# Antibody Fv design against bacterial 4-oxalocrotonate tautomerase

Target, 4-oxalocrotonate tautomerase: MIVYKCLVNGRIAEPARERVREGLQRINAARFGVPPESLSVEFTEVAPGLWFTAGEPSQASMVLGSVPAGTDQPSRIALMDEVARMFSEITGAPYHDVMVVAADRSGA

Starting heavy (HC) and light (LC) chains, each numbered sequentially: VH: QVQLQQSGAEVKKPGESLKISCEASGYTFTHYWIGWVRQMPGKGLEWMGIIDPYRSNIRYSPPFQGQVTITADRSITTAYLEWSSLKASDTAMYYCARSSQYNLPWELDPWGQGTLVTVSS VL: DIQMTQSPDSLAVSLGERATINCESSQTLSINFFDIYFLAWYQQKPGQPPKLLISWASNRASGVPDRFSGSGSGTSFTLTISSLQAEDVAVYYCQQTLFGVFTFGQGTRLEIK

All structures and binding outcomes below were computed from models of the complex, and none was measured.

## 1. HC 55 and LC 34

HC p.Arg55Lys + LC p.Phe34Leu gave a predicted loss. HC Arg55 had rested against target His96, and LC Phe34 against target Lys5, Leu7 and Leu64. Although both replacements were conservative, the variant could not be placed reliably, and neither could be blamed alone.

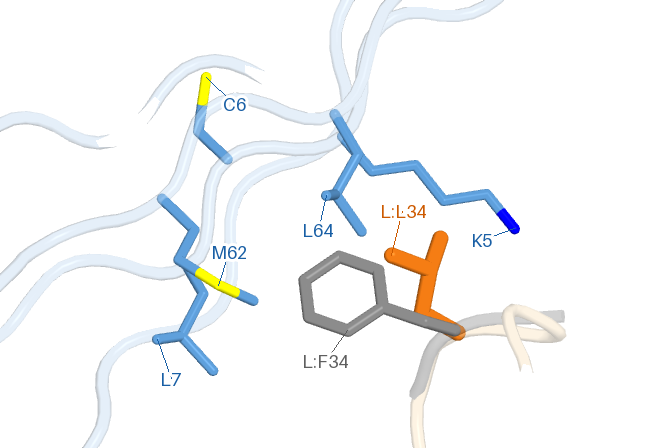
LC p.Phe34Leu, overlaid on the earlier pose near target Lys5, Leu7 and Leu64, with the old side chain gray, the new orange and target residues blue. The close-ups each come from a single predicted structure, whose polar contacts are dashed; the text follows the consensus of the predictions, so the two can differ.

## 2. LC 33 and 59

LC p.Phe33Tyr + LC p.Asn59Gln came out behind in the prediction. LC Phe33 had lain against target Thr44, while LC Asn59 only grazed target Asp104. The replacements added a hydroxyl and lengthened an amide side chain, but the modeled pose was too uncertain to explain the loss.

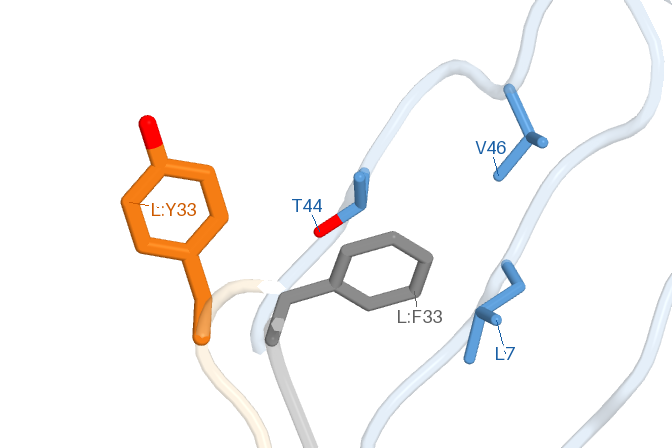
LC p.Phe33Tyr beside target Leu7, Thr44 and Val46.

## 3. HC 103 and LC 34

With HC p.Asn103Ile + LC p.Phe34Ser, the Fv was expected to be a weaker binder. No dependable pose emerged. Isoleucine lacks the polar group with which HC Asn103 had hydrogen-bonded to the target's Val98 backbone, and serine offers target Leu7 and Leu64 little hydrophobic surface. Either could have mattered.

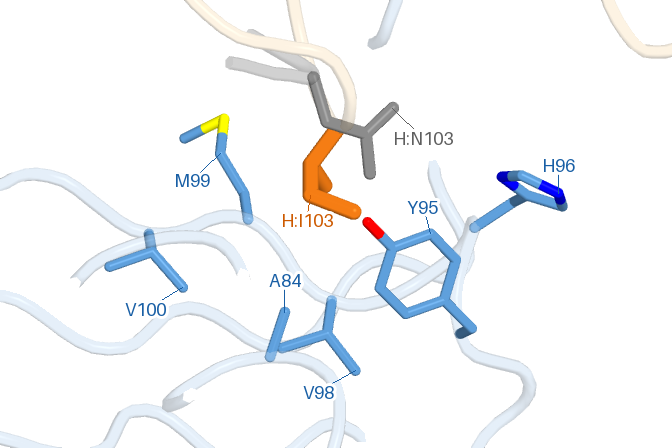
HC p.Asn103Ile near target Tyr95, His96 and Val98.

## 4. LC 59

LC p.Asn59Thr brought a predicted gain and was carried forward. Where asparagine had only brushed target Asp104, threonine packed against it and hydrogen-bonded to its backbone. The short, branched side chain probably positioned its hydroxyl well. This apparently outweighed the contacts lost between HC Tyr32 and target Ile77, and between HC Tyr102 and target Asp81.

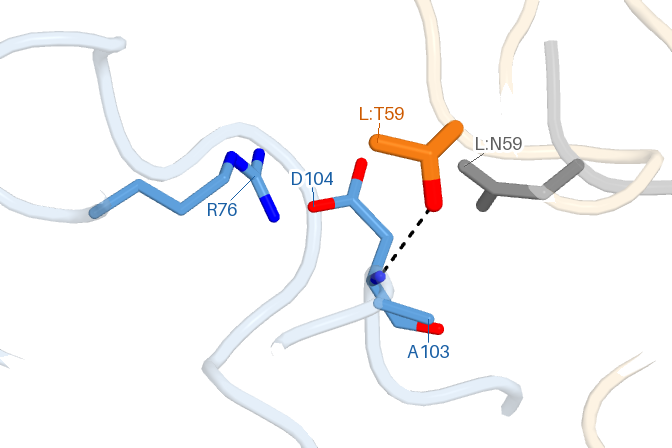
LC p.Asn59Thr with target Arg76, Ala103 and Asp104.

## 5. HC 103 and LC 62

HC p.Asn103Arg + LC p.Ser62Asp came out ahead in the prediction, and both were kept. At HC 103, arginine retained the hydrogen bond to the target's Val98 backbone and moved another from His96 to Tyr95. LC Asp62 turned a marginal contact with target Gln73 into packing and a bond to its backbone. HC Tyr102 also regained target Asp81. This step alone could not divide the credit.

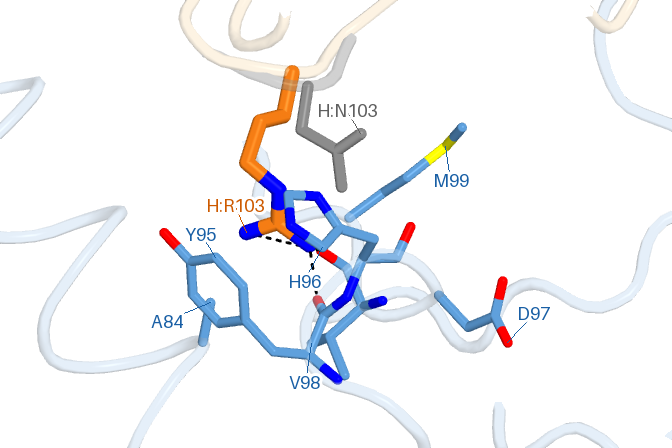
HC p.Asn103Arg alongside target Tyr95, His96 and Val98.

## 6. HC 103

The reversion HC p.Arg103Asn left the prediction about level, so the best design so far kept arginine. Asparagine bonded to the target backbone at His96 and Val98 instead of Tyr95 and Val98. Since either residue served, LC Asp62 was the likelier source of the previous gain.

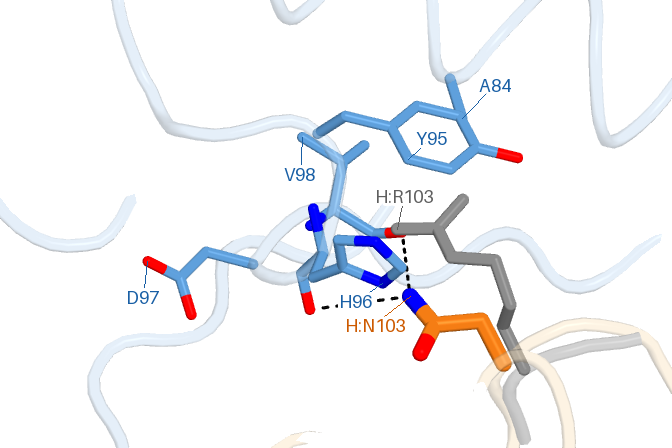
HC p.Arg103Asn near target Tyr95, His96 and Val98.

## 7. HC 106

A large predicted loss followed HC p.Trp106Ile. Tryptophan had covered target Met62, Met99 and Val101, whereas the variant had no trustworthy pose. Isoleucine's branched shape may have suited this loop poorly; being hydrophobic was evidently not enough.

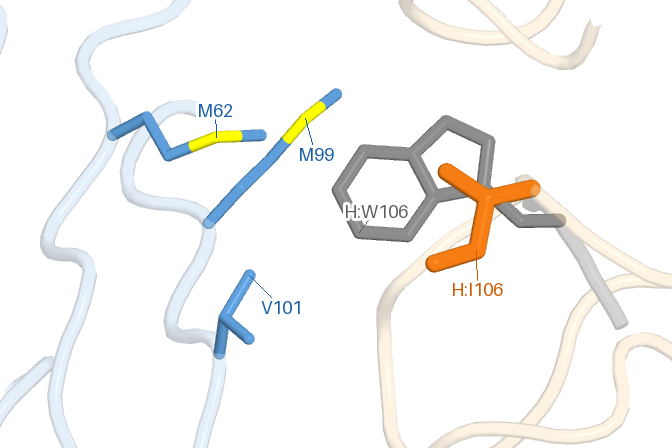
HC p.Trp106Ile with target Met62, Met99 and Val101.

## 8. HC 55 and LC 31

HC p.Arg55Gln + LC p.Ile31Thr fell far behind in the prediction. In the best design so far, HC Arg55 formed a salt bridge with target Asp97, which neutral glutamine could not replace. The smaller, polar LC Thr31 lost isoleucine's packing against target Leu7 and Met62. Both losses plausibly contributed, despite new contacts from LC Phe33 and Phe34 to target Leu7.

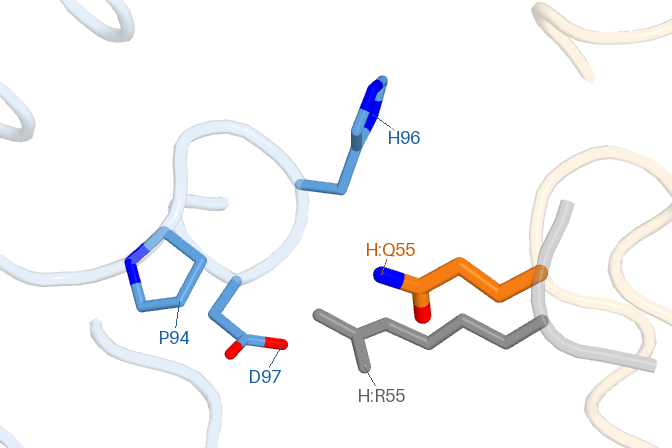
HC p.Arg55Gln beside target Pro94, His96 and Asp97.

## 9. HC 101, LC 38 and 56

HC p.Gln101Val + LC p.Phe38Ile + LC p.Trp56Met was expected to make a much weaker binder. HC Gln101 had hydrogen-bonded to target Gln73, LC Phe38 had touched target Val101, and LC Trp56 had spanned target Val101 to Ala103. Removing broad rings from that strand may have been costly, but the pose was unresolved and no replacement was tested alone.

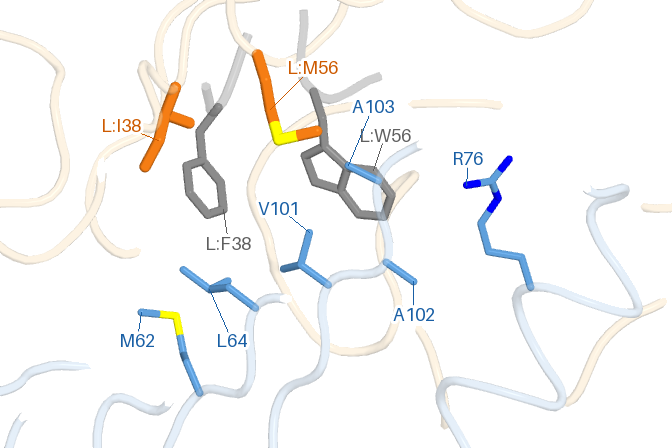
LC p.Trp56Met + LC p.Phe38Ile near target Val101, Ala102 and Ala103.

## 10. HC 103

HC p.Arg103Ser produced a predicted loss. Arginine's bonds to the target backbone at Tyr95 and Val98 gave way to glancing contacts, and neighboring HC Gln101 and Tyr102 also lost hydrogen bonds. Serine was probably too short to reach a backbone accessible to both arginine and asparagine.

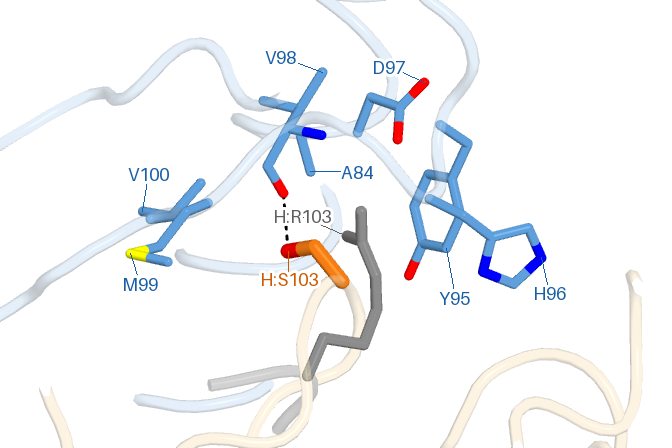
HC p.Arg103Ser with target Tyr95, His96 and Val98.

## 11. LC 36 and 62

The prediction put LC p.Ile36Trp + LC p.Asp62Leu behind the best design so far. LC Trp36 still met target Leu64 and Val101 but, despite its bulk, lost Ala103. LC Leu62, whose side chain cannot hydrogen-bond, let go of target Gln73. Poorer shape fit, the missing bond or both may have been responsible.

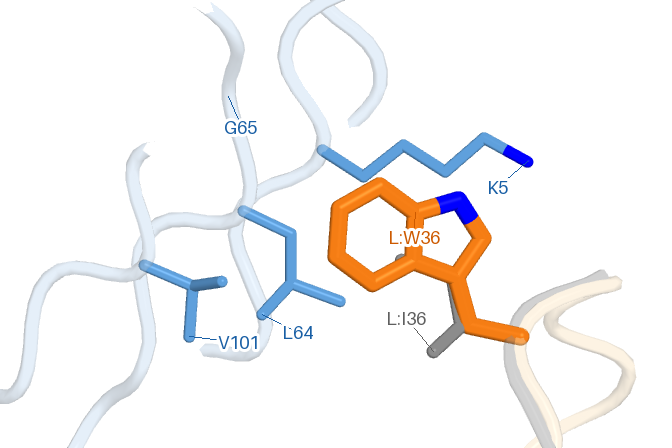
LC p.Ile36Trp near target Leu64 and Val101, with the earlier binder overlaid on the new pose.

## 12. HC 54 and 102

HC p.Tyr54Phe + HC p.Tyr102Trp made little predicted difference and was not kept. HC Phe54 still lay against target His96 without the hydroxyl. HC Trp102 gave up hydrogen bonds to target Asp81 and Tyr95 while adding packing against Met80 and Tyr95, suggesting an even trade or dispensable bonds.

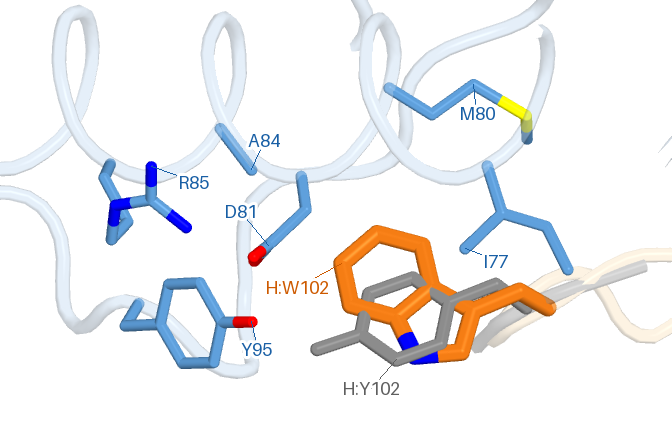
HC p.Tyr102Trp among target Ile77, Met80, Asp81 and Tyr95.

## 13. HC 102, LC 32 and 34

HC p.Tyr102Pro + LC p.Asn32Phe + LC p.Phe34Gln delivered a large predicted gain and became the best design so far. LC Phe32 packed against target Leu7 and Thr44, which asparagine had scarcely reached. LC Gln34 preserved contact with target Lys5 and Leu64, offering a polar tip near the lysine. HC Pro102 kept only target Ile77, shedding tyrosine's hydrogen bonds. Added hydrophobic cover or a stiffer HC loop could have helped, but their effects were not separated.

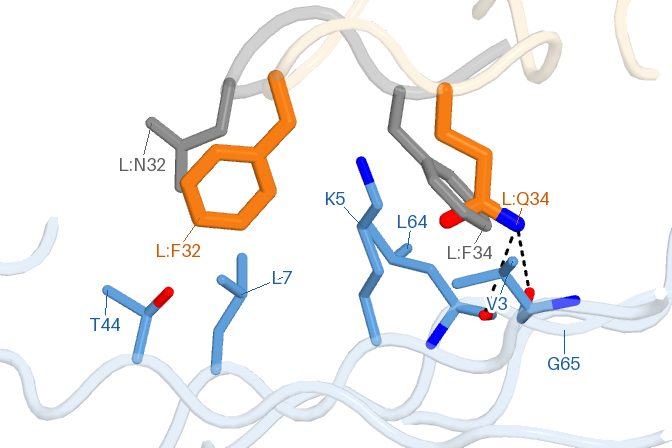
LC p.Asn32Phe + LC p.Phe34Gln beside target Lys5, Leu7, Thr44 and Leu64.

## 14. HC 106 and LC 62

After HC p.Trp106Asn + LC p.Asp62Ser, the prediction was essentially unchanged, and the pair was not adopted. HC Asn106 lost tryptophan's contacts with target Met62, Met99 and Val101, and LC Ser62 lost the bond to target Gln73. New contacts, including HC Leu104 against target Val101, may have compensated. Tryptophan thus appeared dispensable in this background.

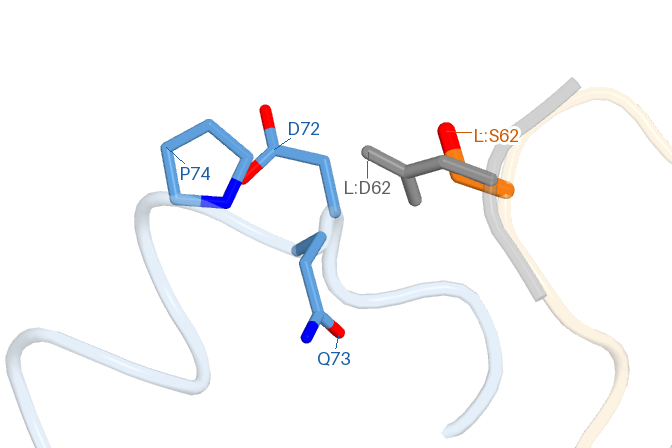
LC p.Asp62Ser with target Asp72, Gln73 and Pro74.

## 15. HC 101 and 106

HC p.Gln101Ser + HC p.Trp106Asn was expected to yield a stronger binder, and both were kept. HC Ser101 stayed against target Met80 but lost the bond to Gln73, while HC Asn106 again made no lasting contact. Elsewhere, HC His31, HC Leu104 and LC Trp56 gained packing against target Tyr95, Val101 and Arg76, respectively. The smaller side chains perhaps let their neighbors settle closer.

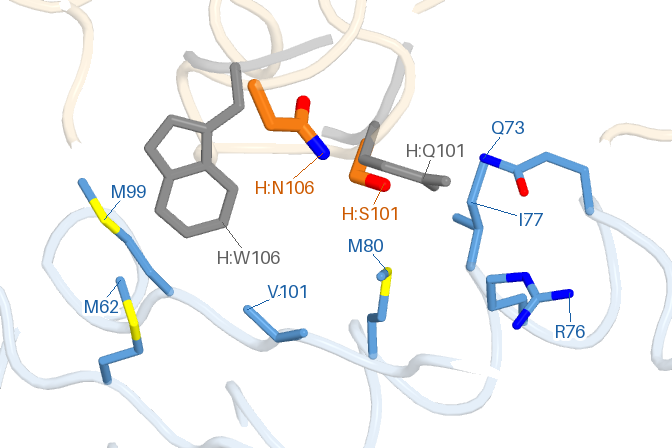
HC p.Gln101Ser + HC p.Trp106Asn near target Gln73, Met80, Met99 and Val101.

## The resulting design

The overall best came from step 15: VH: QVQLQQSGAEVKKPGESLKISCEASGYTFTHYWIGWVRQMPGKGLEWMGIIDPYRSNIRYSPPFQGQVTITADRSITTAYLEWSSLKASDTAMYYCARSSSPRLPNELDPWGQGTLVTVSS VL: DIQMTQSPDSLAVSLGERATINCESSQTLSIFFQDIYFLAWYQQKPGQPPKLLISWASTRADGVPDRFSGSGSGTSFTLTISSLQAEDVAVYYCQQTLFGVFTFGQGTRLEIK

It finished far ahead of the start in the prediction, with a confidently modeled interface. It carried HC p.Gln101Ser + p.Tyr102Pro + p.Asn103Arg + p.Trp106Asn and LC p.Asn32Phe + p.Phe34Gln + p.Asn59Thr + p.Ser62Asp.

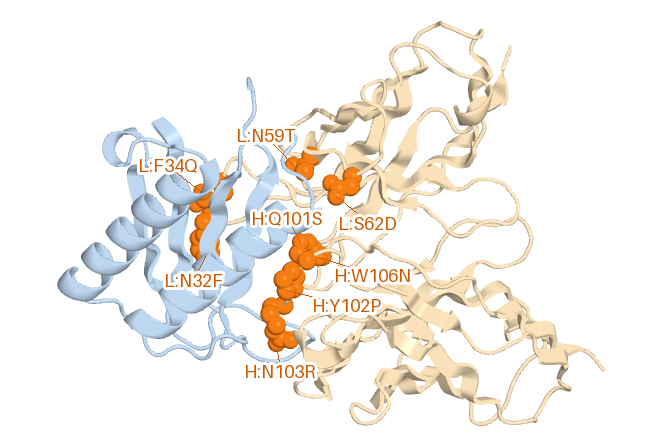
The final complex, with the target pale blue, the binder pale orange and side chains differing from the start as orange spheres.

## What the predictions favored

The predictions favored hydrophobic cover over the target's strands. LC Ile31 and Phe32 met target Leu7; LC Ile36, Phe38 and Trp56 surrounded target Val101; and HC Leu104 and Pro105 lay against target Met99.

Around this core, they favored polar side chains with suitable reach. Threonine at LC 59, bonding to the target's Asp104 backbone, had the clearest support. Evidence was less direct for aspartate at LC 62 facing target Gln73, arginine at HC 55 pairing with target Asp97, and glutamine at LC 34 bonding to target Lys5. HC 103 accepted arginine or asparagine, although in the final model its arginine only packed against target His96.

Bulk was not always rewarded: the best combination had compact Ser101, Pro102 and Asn106 in the HC loop. The clearest things to avoid were isoleucine at HC 106 and serine at HC 103. Combined replacements also argued against removing both rings at LC 38 and 56, or giving up the HC 55 charge together with the hydrophobic side chain at LC 31.